The starting design is an antibody Fv, a pair of heavy-chain and light-chain variable domains, set against a UBP-type domain-containing protein from Streptomyces. The structures and binding outcomes described here are computed predictions, not measurements.

Target sequence: MTSPHGIDPAVPPSGTGCVECDAGGGWWFHLRRCAQCGHIGCCDDSPGKHATAHARDSGHPVIRSFEPGEAWFYDYETSEGYASGPPLAPPESHPVDQPTPGPAGRVPADWADRLG

Starting design: VH: DVQLQESGPSLVKPSQTLSLTCSVTGDSITDNSWSWIRKFPGNRLEYMGYVSPSGMIFYNPSLKSRISITRDTSKNQYYLDLNSVTTEDTATYYCANGHGKYWGQGTLVTVSA VL: DIVLTQSPATLSVTPGNSVSLSCRASQSVRQLLHWYQQKSHESPRLLIKYASRRVSGIPSRFRGRGRGTRFRLSINSVETEDFGMYFCQQTLTPNQTFGGGTKLEIK

Co-folded model of the target and the binder:
Amino acid sequence: MTSPHGIDPAVPPSGTGCVECDAGGGWWFHLRRCAQCGHIGCCDDSPGKHATAHARDSGHPVIRSFEPGEAWFYDYETSEGYASGPPLAPPESHPVDQPTPGPAGRVPADWADRLG
Amino acid sequence: DVQLQESGPSLVKPSQTLSLTCSVTGDSITDNSWSWIRKFPGNRLEYMGYVSPSGMIFYNPSLKSRISITRDTSKNQYYLDLNSVTTEDTATYYCANGHGKYWGQGTLVTVSA
Amino acid sequence: DIVLTQSPATLSVTPGNSVSLSCRASQSVRQLLHWYQQKSHESPRLLIKYASRRVSGIPSRFRGRGRGTRFRLSINSVETEDFGMYFCQQTLTPNQTFGGGTKLEIK
Repeated sequence: MTSPHGIDPAVPPSGTGCVECDAGGGWWFHLRRCAQCGHIGCCDDSPGKHATAHARDSGHPVIRSFEPGEAWFYDYETSEGYASGPPLAPPESHPVDQPTPGPAGRVPADWADRLG
Repeated sequence: DVQLQESGPSLVKPSQTLSLTCSVTGDSITDNSWSWIRKFPGNRLEYMGYVSPSGMIFYNPSLKSRISITRDTSKNQYYLDLNSVTTEDTATYYCANGHGKYWGQGTLVTVSA
Repeated sequence: DIVLTQSPATLSVTPGNSVSLSCRASQSVRQLLHWYQQKSHESPRLLIKYASRRVSGIPSRFRGRGRGTRFRLSINSVETEDFGMYFCQQTLTPNQTFGGGTKLEIK
């Protein structure tokens, strides 16, 4: 498979948590990986919505889920989701034993109620 | 506090477009994910798709060629368009928030010649 | 698609007795499995999120358990208000799916 627009398979993820949440003391529900630069940001159900903000600010259009067992991609430019895509540089997900939502110690006890 | 209400026609002819509106009060449309779900005769539920707080859209692949979900943040509404309907699209249509806590009352749409 | 298979299709019970409803996923959904009740002429009502978290206001007689592919909803000492349909839903994938439902009815 060729390297599609907005995907650089050689770039590893920035880490195992949302960059902006870790810097600012926030928490996340699920994590997304920028398929172009490896930025890890929190999903749209998270308070910070940092993956979407990164896509907007960087112009990098494609994300992949960074959740264990998920392989889907989303393209912000086309508004299309894909069940799978090219393998990206490991790790493919945050560790399976990492809390979801996370990180430990910053998640409010009533997080499930906050999601709606 | 949060309330959802479906509105639109109860009868649509085959080959036409089914268009529904969900009006949301008690929450801003940009603060939640919003879904369309339908229940067929015989109690089968089908998830149709959703729009995220930032406007990300996901559609059920079985509907992808026919479905459109959009929203109007100034009116605090989101919409379902389902093109080229057949009698198999007869169902009760619900709007709901993406986490399933809040649902509209549902609207029966019958597709019949 | 992830297929959710609920059993039994119909469960008849005398009020006061306890029941357990099954939901099986065709592949692991981790703990992203939710339970709804739907009574006649009403919208679905969320009972349990994330396999085991009871929604605020749901009576403690409702309990969810499981992870991966096997999930159960237990209702301890069924009350007359509990009769109706019960659905499981997975949200692991954006293409979310529901089970076929279990009808809980008076024996």

Residues are numbered sequentially along each chain, not by an antibody scheme. Heavy-chain Ser52 and Ser54 hydrogen-bond to target Asp44, and heavy-chain Ser33 and His99 to target Asp45. Heavy-chain Met56 and Phe58 lie on an aromatic patch formed by target Trp72, Tyr74 and Tyr76. Light-chain Arg30 pairs with target Glu67 and Glu70, light-chain Leu32 rests on target His30, and light-chain Tyr50 covers target Phe29, Trp111 and Ala112. This design is the current lead until a trial improves on it.

Trial 1 combines heavy-chain Thr30Ile and Ser54Val with light-chain Leu32Tyr, and is disfavored by the calculation. Heavy-chain position 30 makes no steady contact either way. Light-chain Tyr32 adds packing on target Phe29 and a hydrogen bond to His30. Heavy-chain Val54 still touches target Thr52 but loses serine's hydrogen bonds to that residue and Asp44. Leaving a carboxylate without its partner may outweigh the light-chain gains.

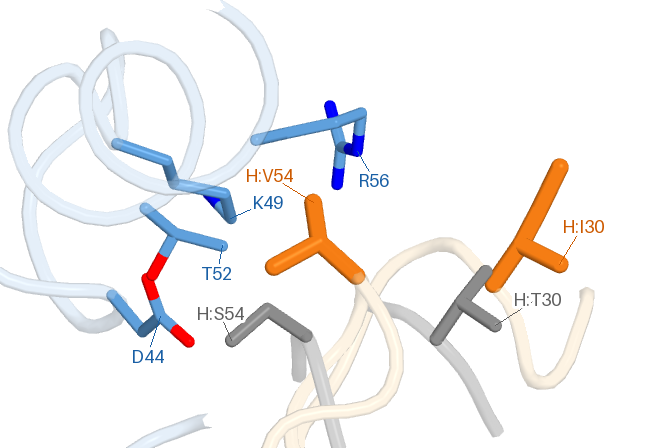
Heavy-chain Ser54Val and Thr30Ile with target Asp44, Lys49 and Thr52; old side chains are gray, new ones orange and target residues blue. Here and below, any dashes link polar atoms that lie close in one sampled model; the text follows the consensus of the predictions, so the two can differ.

Trial 2, heavy-chain Ser54Ile and Ile57Leu with light-chain Arg53Glu, underperforms badly in silico. The variant cannot be placed reliably, so only the old contacts offer clues. Isoleucine, like valine, lacks the hydroxyl that heavy-chain Ser54 offers target Asp44. Heavy-chain Ile57 bonds to target Tyr74 through its backbone, which leucine could also do, while light-chain Glu53 would bring negative charge beside target Trp111.

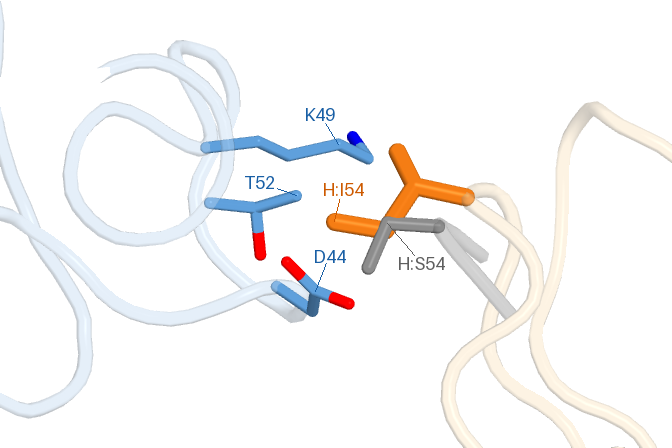
Heavy-chain Ser54Ile, overlaid on the earlier design's pose, with target Asp44, Lys49 and Thr52.

In trial 3, heavy-chain Ser33Asp and Asn97Ser with light-chain Tyr50His are predicted to destabilize the complex severely. No dependable binding geometry emerges. Heavy-chain Asp33 would face target Asp45 with a like charge, and light-chain His50 offers a smaller, more polar ring to target Phe29 and Trp111. Either could be costly. Heavy-chain Asn97 only grazes target Gly116 in the lead.

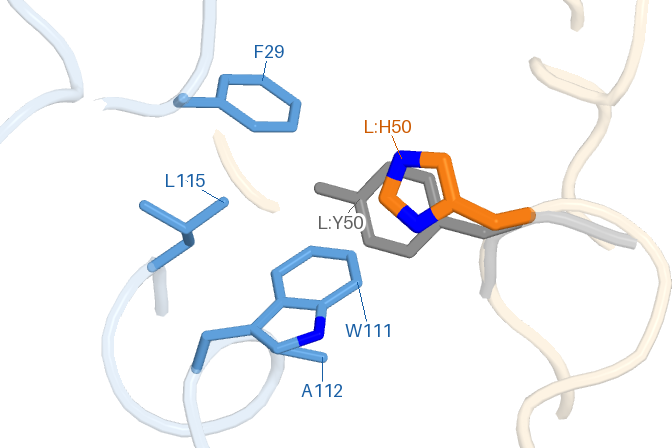
Light-chain Tyr50His, overlaid on the earlier design's pose, with target Phe29, Trp111, Ala112 and Leu115.

Trial 4 introduces heavy-chain Ser52Lys, His99Tyr and Lys101Tyr, a set strongly disfavored by the calculation. The variant's position is uncertain. Lysine complements target Asp44 in charge but may be too long for serine's place. The tyrosines add bulk near the target's C-terminus, where heavy-chain His99 fits against Asp45, Leu115 and Gly116 and heavy-chain Lys101 touches Gly116.

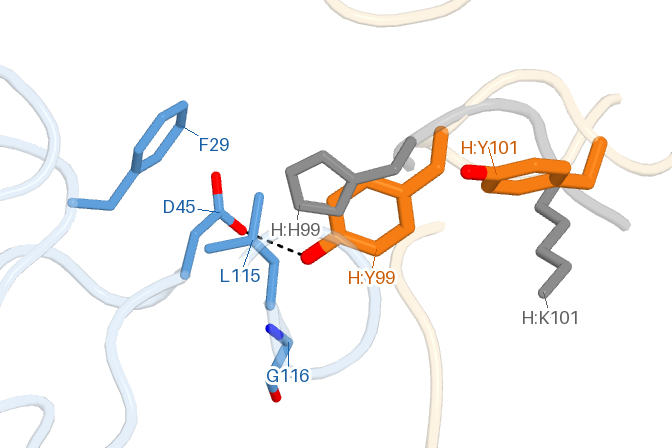
Heavy-chain His99Tyr and Lys101Tyr with target Phe29, Asp45, Leu115 and Gly116.

Trial 5 makes the light-chain replacements Arg30Tyr, Tyr50Leu and Leu92Phe, and underperforms by a wide margin in silico. Again there is no trustworthy arrangement to inspect. Tyrosine cannot reproduce arginine's salt bridges to target Glu67 and Glu70, leucine lacks the flat ring that covers target Phe29 and Trp111, and phenylalanine adds bulk beside Glu70. Their effects cannot be separated.

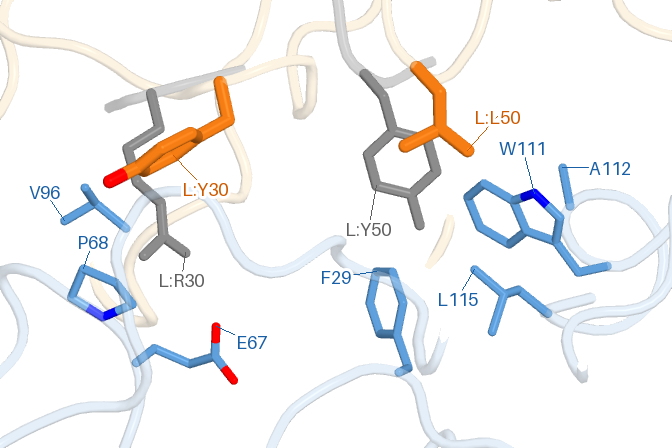
Light-chain Arg30Tyr and Tyr50Leu with target Phe29, Glu67, Pro68 and Trp111.

Trial 6 makes the light-chain replacements Leu32Phe, Leu92Asn and Thr93Leu, and is predicted to stabilize the complex. In the light chain, Phe32 packs on target Phe29 and Thr100 instead of His30, and Leu93 takes over the packing on target Glu70 that Asn92 largely gives up. Light-chain Lys49 gains a salt bridge to target Asp113, while light-chain Arg30 loses its bridge to Glu70. Heavy-chain Met56 now reaches target Trp72. The broader reach of the phenyl ring plausibly helps, but credit belongs to the set, and all three replacements enter the current lead.

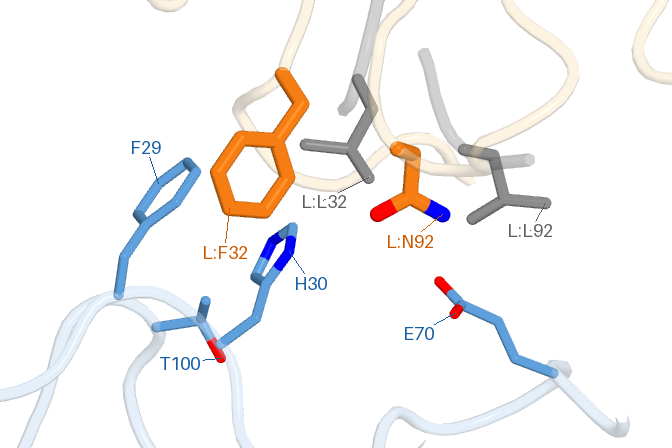
Light-chain Leu32Phe and Leu92Asn with target Phe29, His30, Glu70 and Thr100.

Trial 7 changes one residue, heavy-chain Met56Ser, and is strongly disfavored by the calculation. Methionine lies across target Trp72 and Tyr74, whereas serine reaches only Tyr74. A long, flexible, nonpolar side chain can mold itself to aromatic faces, and a short polar one probably leaves too much of this patch uncovered.

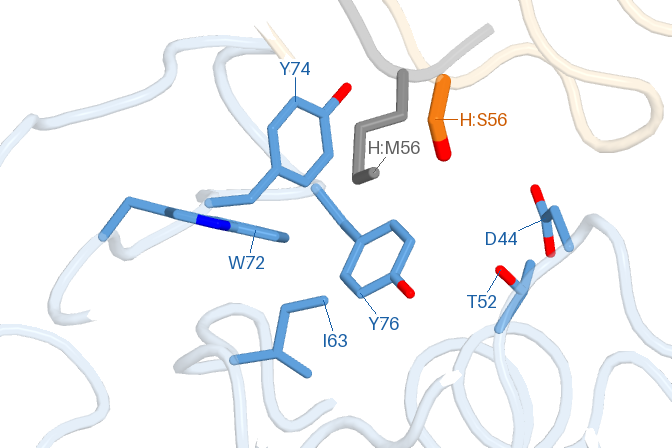
Heavy-chain Met56Ser with target Trp72, Tyr74 and Tyr76.

In trial 8, heavy-chain Pro53Lys and Gly55Arg with light-chain Gln31Lys underperform markedly in silico. Heavy-chain Pro53 packs on target Asp44 and Lys49, but its replacement only brushes Asp44 and Asp45. Heavy-chain Arg55, like the glycine, hardly meets target Tyr74. Light-chain Lys31 loses glutamine's hydrogen bond to the target Thr100 backbone, and heavy-chain Ser33 loses its bond to Asp45. The added charges form no salt bridges, and removing proline and glycine may disturb the CDR-H2 turn.

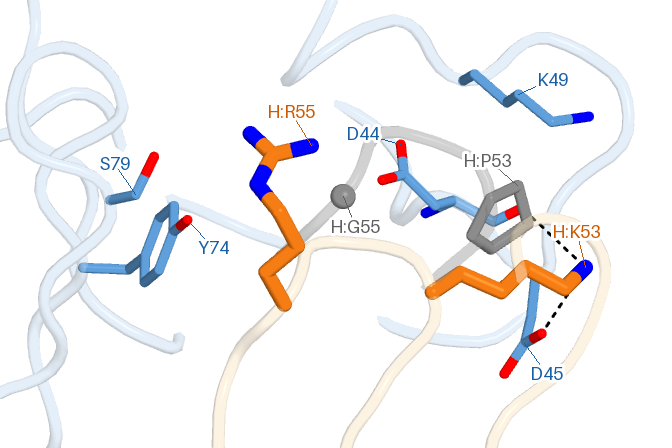
Heavy-chain Pro53Lys and Gly55Arg with target Asp44, Asp45, Lys49 and Tyr74.

In trial 9, light-chain Arg53Phe, Leu93Thr and Asn95Phe together outperform the current lead in silico. Light-chain Phe53 gives up arginine's hydrogen bond to the target Ala109 backbone but keeps the packing on Trp111 and Ala112. Light-chain Phe95 reaches target Trp72, where asparagine had no steady partner, and the restored light-chain Thr93 still packs on Glu70. Heavy-chain Met56 shifts from Trp72 to Tyr76, heavy-chain Phe58 gains Tyr74, and light-chain Phe32 gains target His30. Fuller aromatic packing may outweigh the losses, which include the bond between heavy-chain Ser33 and target Asp45. All three replacements are carried forward.

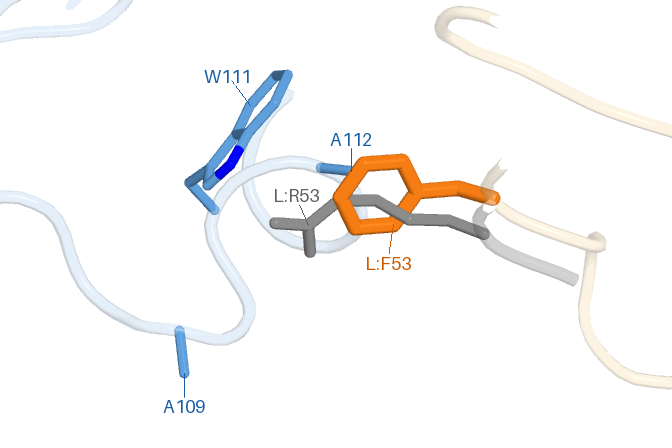
Light-chain Arg53Phe with target Ala109, Trp111 and Ala112.

Trial 10, light-chain Thr91Val alone, is favored by the calculation and becomes the current lead. Threonine only skims target His30, valine has no steady target contact, and the salt bridge from light-chain Lys49 to target Asp113 disappears. The contacts do not explain the gain. Exchanging a hydroxyl for a methyl might improve packing within the antibody, but that is conjecture.

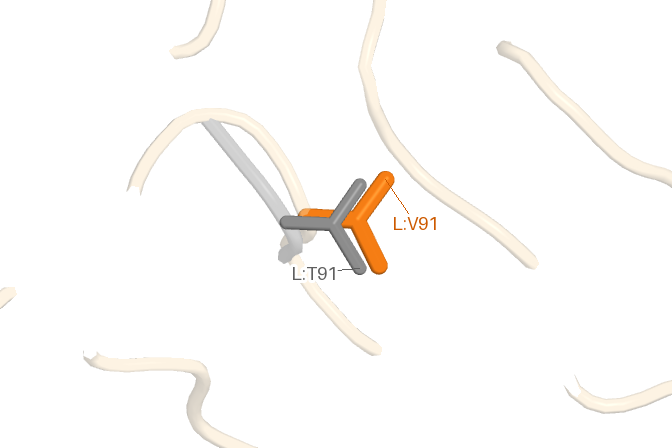
Light-chain Thr91Val, with no target residue close enough to be drawn.

Trial 11 joins heavy-chain Met56Tyr and His99Gly to light-chain Pro94Leu, and is predicted to destabilize the complex greatly. Heavy-chain Tyr56 keeps target Tyr74 and Tyr76 and adds Asp44, while light-chain Leu94 still meets target Trp72. The evident loss is at heavy-chain Gly99, which has no side chain to pack on target Asp45 and Leu115 and only just reaches Gly116. That gap may be responsible, though the other replacements could also strain their loops.

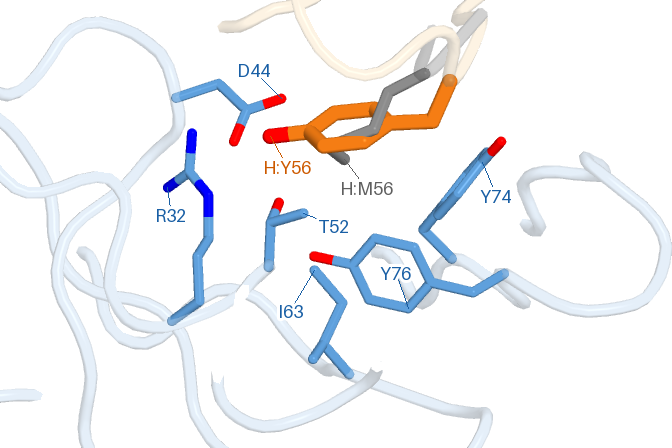
Heavy-chain Met56Tyr with target Asp44, Tyr74 and Tyr76.

With heavy-chain Met56Arg and light-chain Arg30Phe and Phe95Tyr, trial 12 is heavily disfavored by the calculation. It yields no credible placement. Arginine would put a charge where methionine covers target Tyr74 and Tyr76, phenylalanine cannot form the salt bridge to target Glu67, and tyrosine adds a hydroxyl near target Trp72. Any of these may contribute.

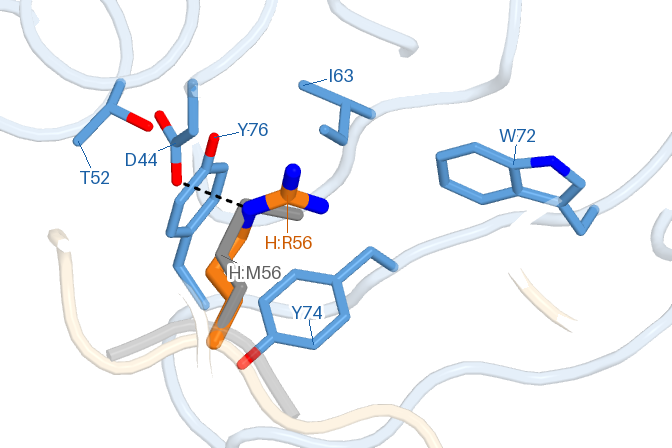
Heavy-chain Met56Arg with target Trp72, Tyr74 and Tyr76.

Trial 13, heavy-chain His99Arg with light-chain Phe32Tyr and Pro94Phe, greatly underperforms in silico. Heavy-chain Arg99 forms a salt bridge to target Asp45 and keeps Leu115 but loses Gly116. Light-chain Tyr32 holds target Phe29 without His30 or Thr100. Light-chain Phe94 packs on target Trp72 as proline did, yet its neighbors Thr93 and Phe95 lose target Glu70 and Trp72, respectively. The new charge pair apparently cannot make up for the lost packing.

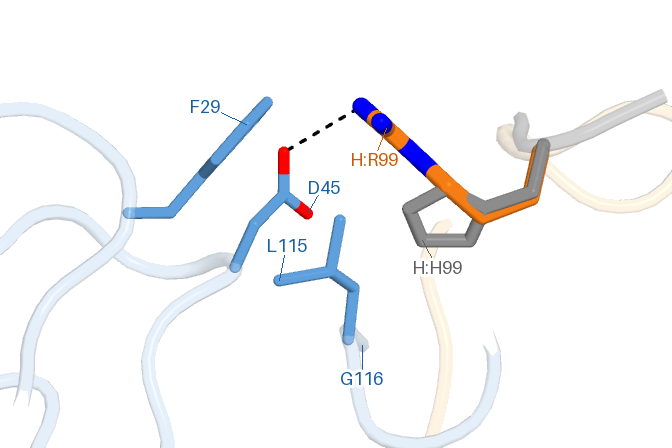
Heavy-chain His99Arg with target Phe29, Asp45, Leu115 and Gly116.

In trial 14, heavy-chain Ser33Tyr with light-chain Asn92Gly and Phe95Leu is predicted to destabilize the complex substantially. Heavy-chain Tyr33 packs on target Asp44 and Asp45, where serine only grazed Asp45, and light-chain position 92 remains marginal. Light-chain Leu95 no longer reaches target Trp72, heavy-chain Phe58 loses Trp72 and Tyr74, and heavy-chain Met56 loses Tyr76. The aromatic patch loosens, perhaps because the tyrosine wedges the partners apart or because the leucine falls short.

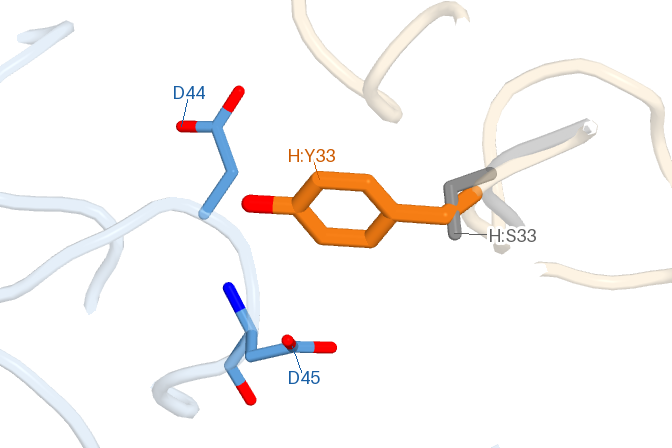
Heavy-chain Ser33Tyr with target Asp44 and Asp45.

Trial 15, light-chain Phe53Tyr, performs about the same as the current lead in silico and is not kept. Both rings pack on target Trp111 and Ala112, and tyrosine adds a hydrogen bond to Trp111. Such a bond may do little more than repay the cost of taking the hydroxyl out of water.

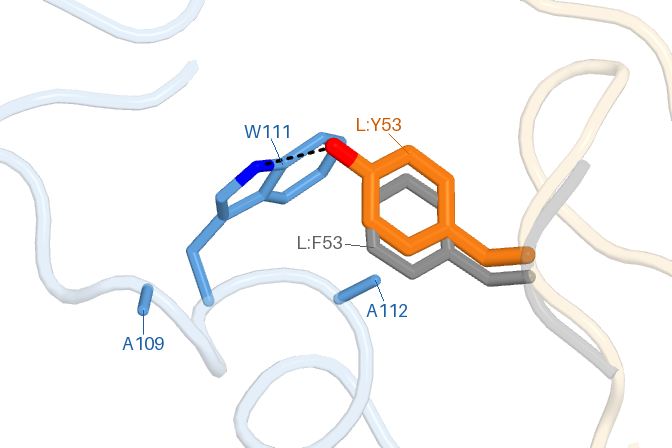
Light-chain Phe53Tyr with target Ala109, Trp111 and Ala112.

Trial 16, light-chain Arg30Asn, is disfavored by the calculation. The short, neutral asparagine loses the salt bridge to target Glu67 and only brushes Thr100, and light-chain Tyr50 slips off target Phe29. Light-chain Asn92 gains a hydrogen bond to target His30, and light-chain Lys49 regains Asp113, without making up the difference. Arginine's reach and charge seem to matter, consistent with the poor showing of the sets that put aromatics here.

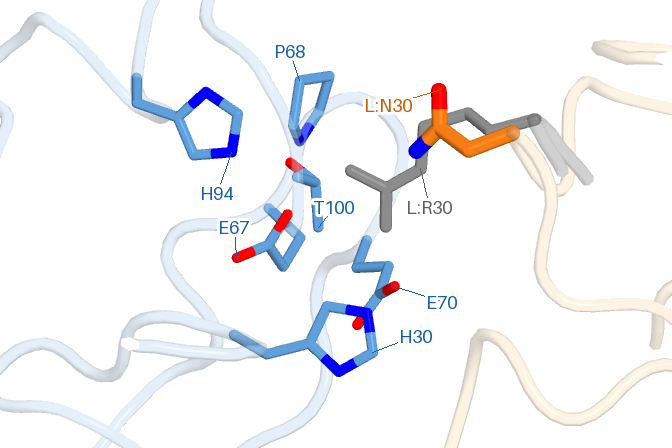
Light-chain Arg30Asn with target His30, Glu67, Glu70 and Thr100.

In trial 17, heavy-chain Ser33Gln leaves the predicted stability essentially unchanged, and serine stays. The longer glutamine hydrogen-bonds to target Asp45, which serine only grazes, and light-chain Lys49 again pairs with target Asp113. Ordering a flexible side chain may cost about as much as its bond returns.

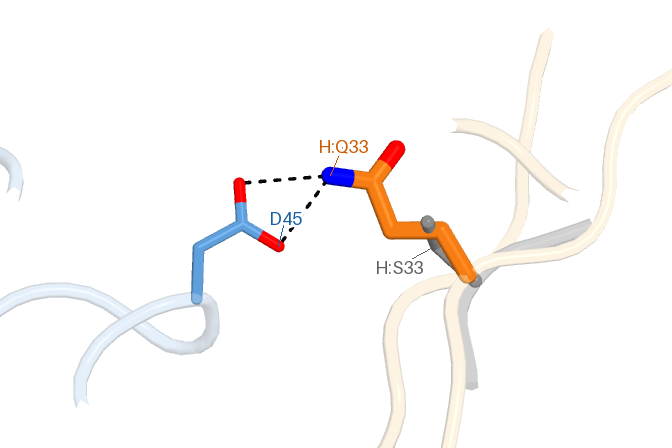
Heavy-chain Ser33Gln with target Asp45.

Trial 18, light-chain Phe32Ile, is predicted to destabilize the complex sharply. Isoleucine retains target Phe29 and His30 but not Thr100, which light-chain Arg30 now touches instead. A branched aliphatic side chain presumably fills this site less well than a flat ring. Neither leucine nor tyrosine at this position packed on Thr100 either, suggesting a particular fit for phenylalanine.

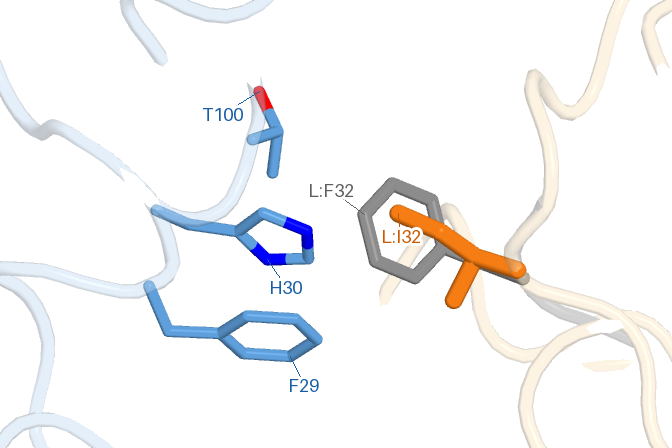
Light-chain Phe32Ile with target Phe29, His30 and Thr100.

The best design overall is that of trial 10, which has a confidently modelled interface and far outperforms the start in silico. It keeps the original heavy chain and carries light-chain Leu32Phe, Arg53Phe, Thr91Val, Leu92Asn and Asn95Phe.

Final design: VH: DVQLQESGPSLVKPSQTLSLTCSVTGDSITDNSWSWIRKFPGNRLEYMGYVSPSGMIFYNPSLKSRISITRDTSKNQYYLDLNSVTTEDTATYYCANGHGKYWGQGTLVTVSA VL: DIVLTQSPATLSVTPGNSVSLSCRASQSVRQFLHWYQQKSHESPRLLIKYASFRVSGIPSRFRGRGRGTRFRLSINSVETEDFGMYFCQQVNTPFQTFGGGTKLEIK

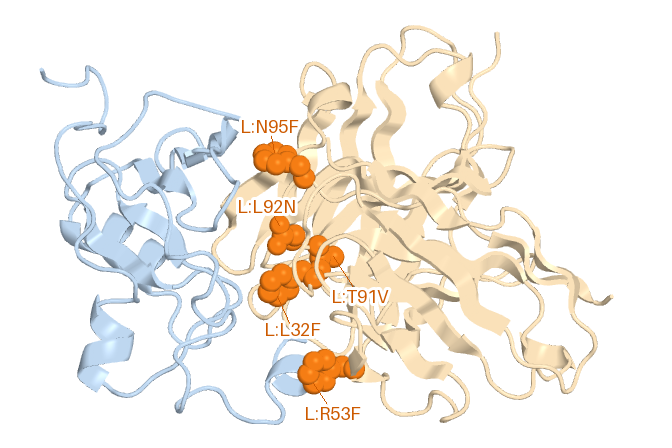
The whole final complex, with the target pale blue, the binder pale orange and side chains that differ from the start as orange spheres.

Against this target, the predictions favor broad nonpolar packing with a few well-placed polar partners. Single replacements give the firmest evidence: phenylalanine at light-chain 32 for target Phe29, His30 and Thr100; methionine over serine at heavy-chain 56 for the Tyr74 patch; arginine at light-chain 30 for Glu67; and valine over threonine at light-chain 91. Light-chain 53 accepts either phenylalanine or tyrosine against target Trp111, and heavy-chain 33 either serine or glutamine beside Asp45.

Grouped replacements suggest, less firmly, keeping the small hydroxyls of heavy-chain Ser52 and Ser54 at target Asp44, heavy-chain His99 against the target's C-terminus, light-chain Tyr50 over Phe29 and Trp111, and light-chain Pro94 and Phe95 on Trp72. The predictions discourage shrinking the side chains that cover the target's aromatics, placing acidic or bulky residues against Asp44 and Asp45, and trading packing for charge. An added polar contact is not enough by itself: the salt bridge between light-chain Lys49 and target Asp113 appears in both favored and disfavored variants, and the best design does without it.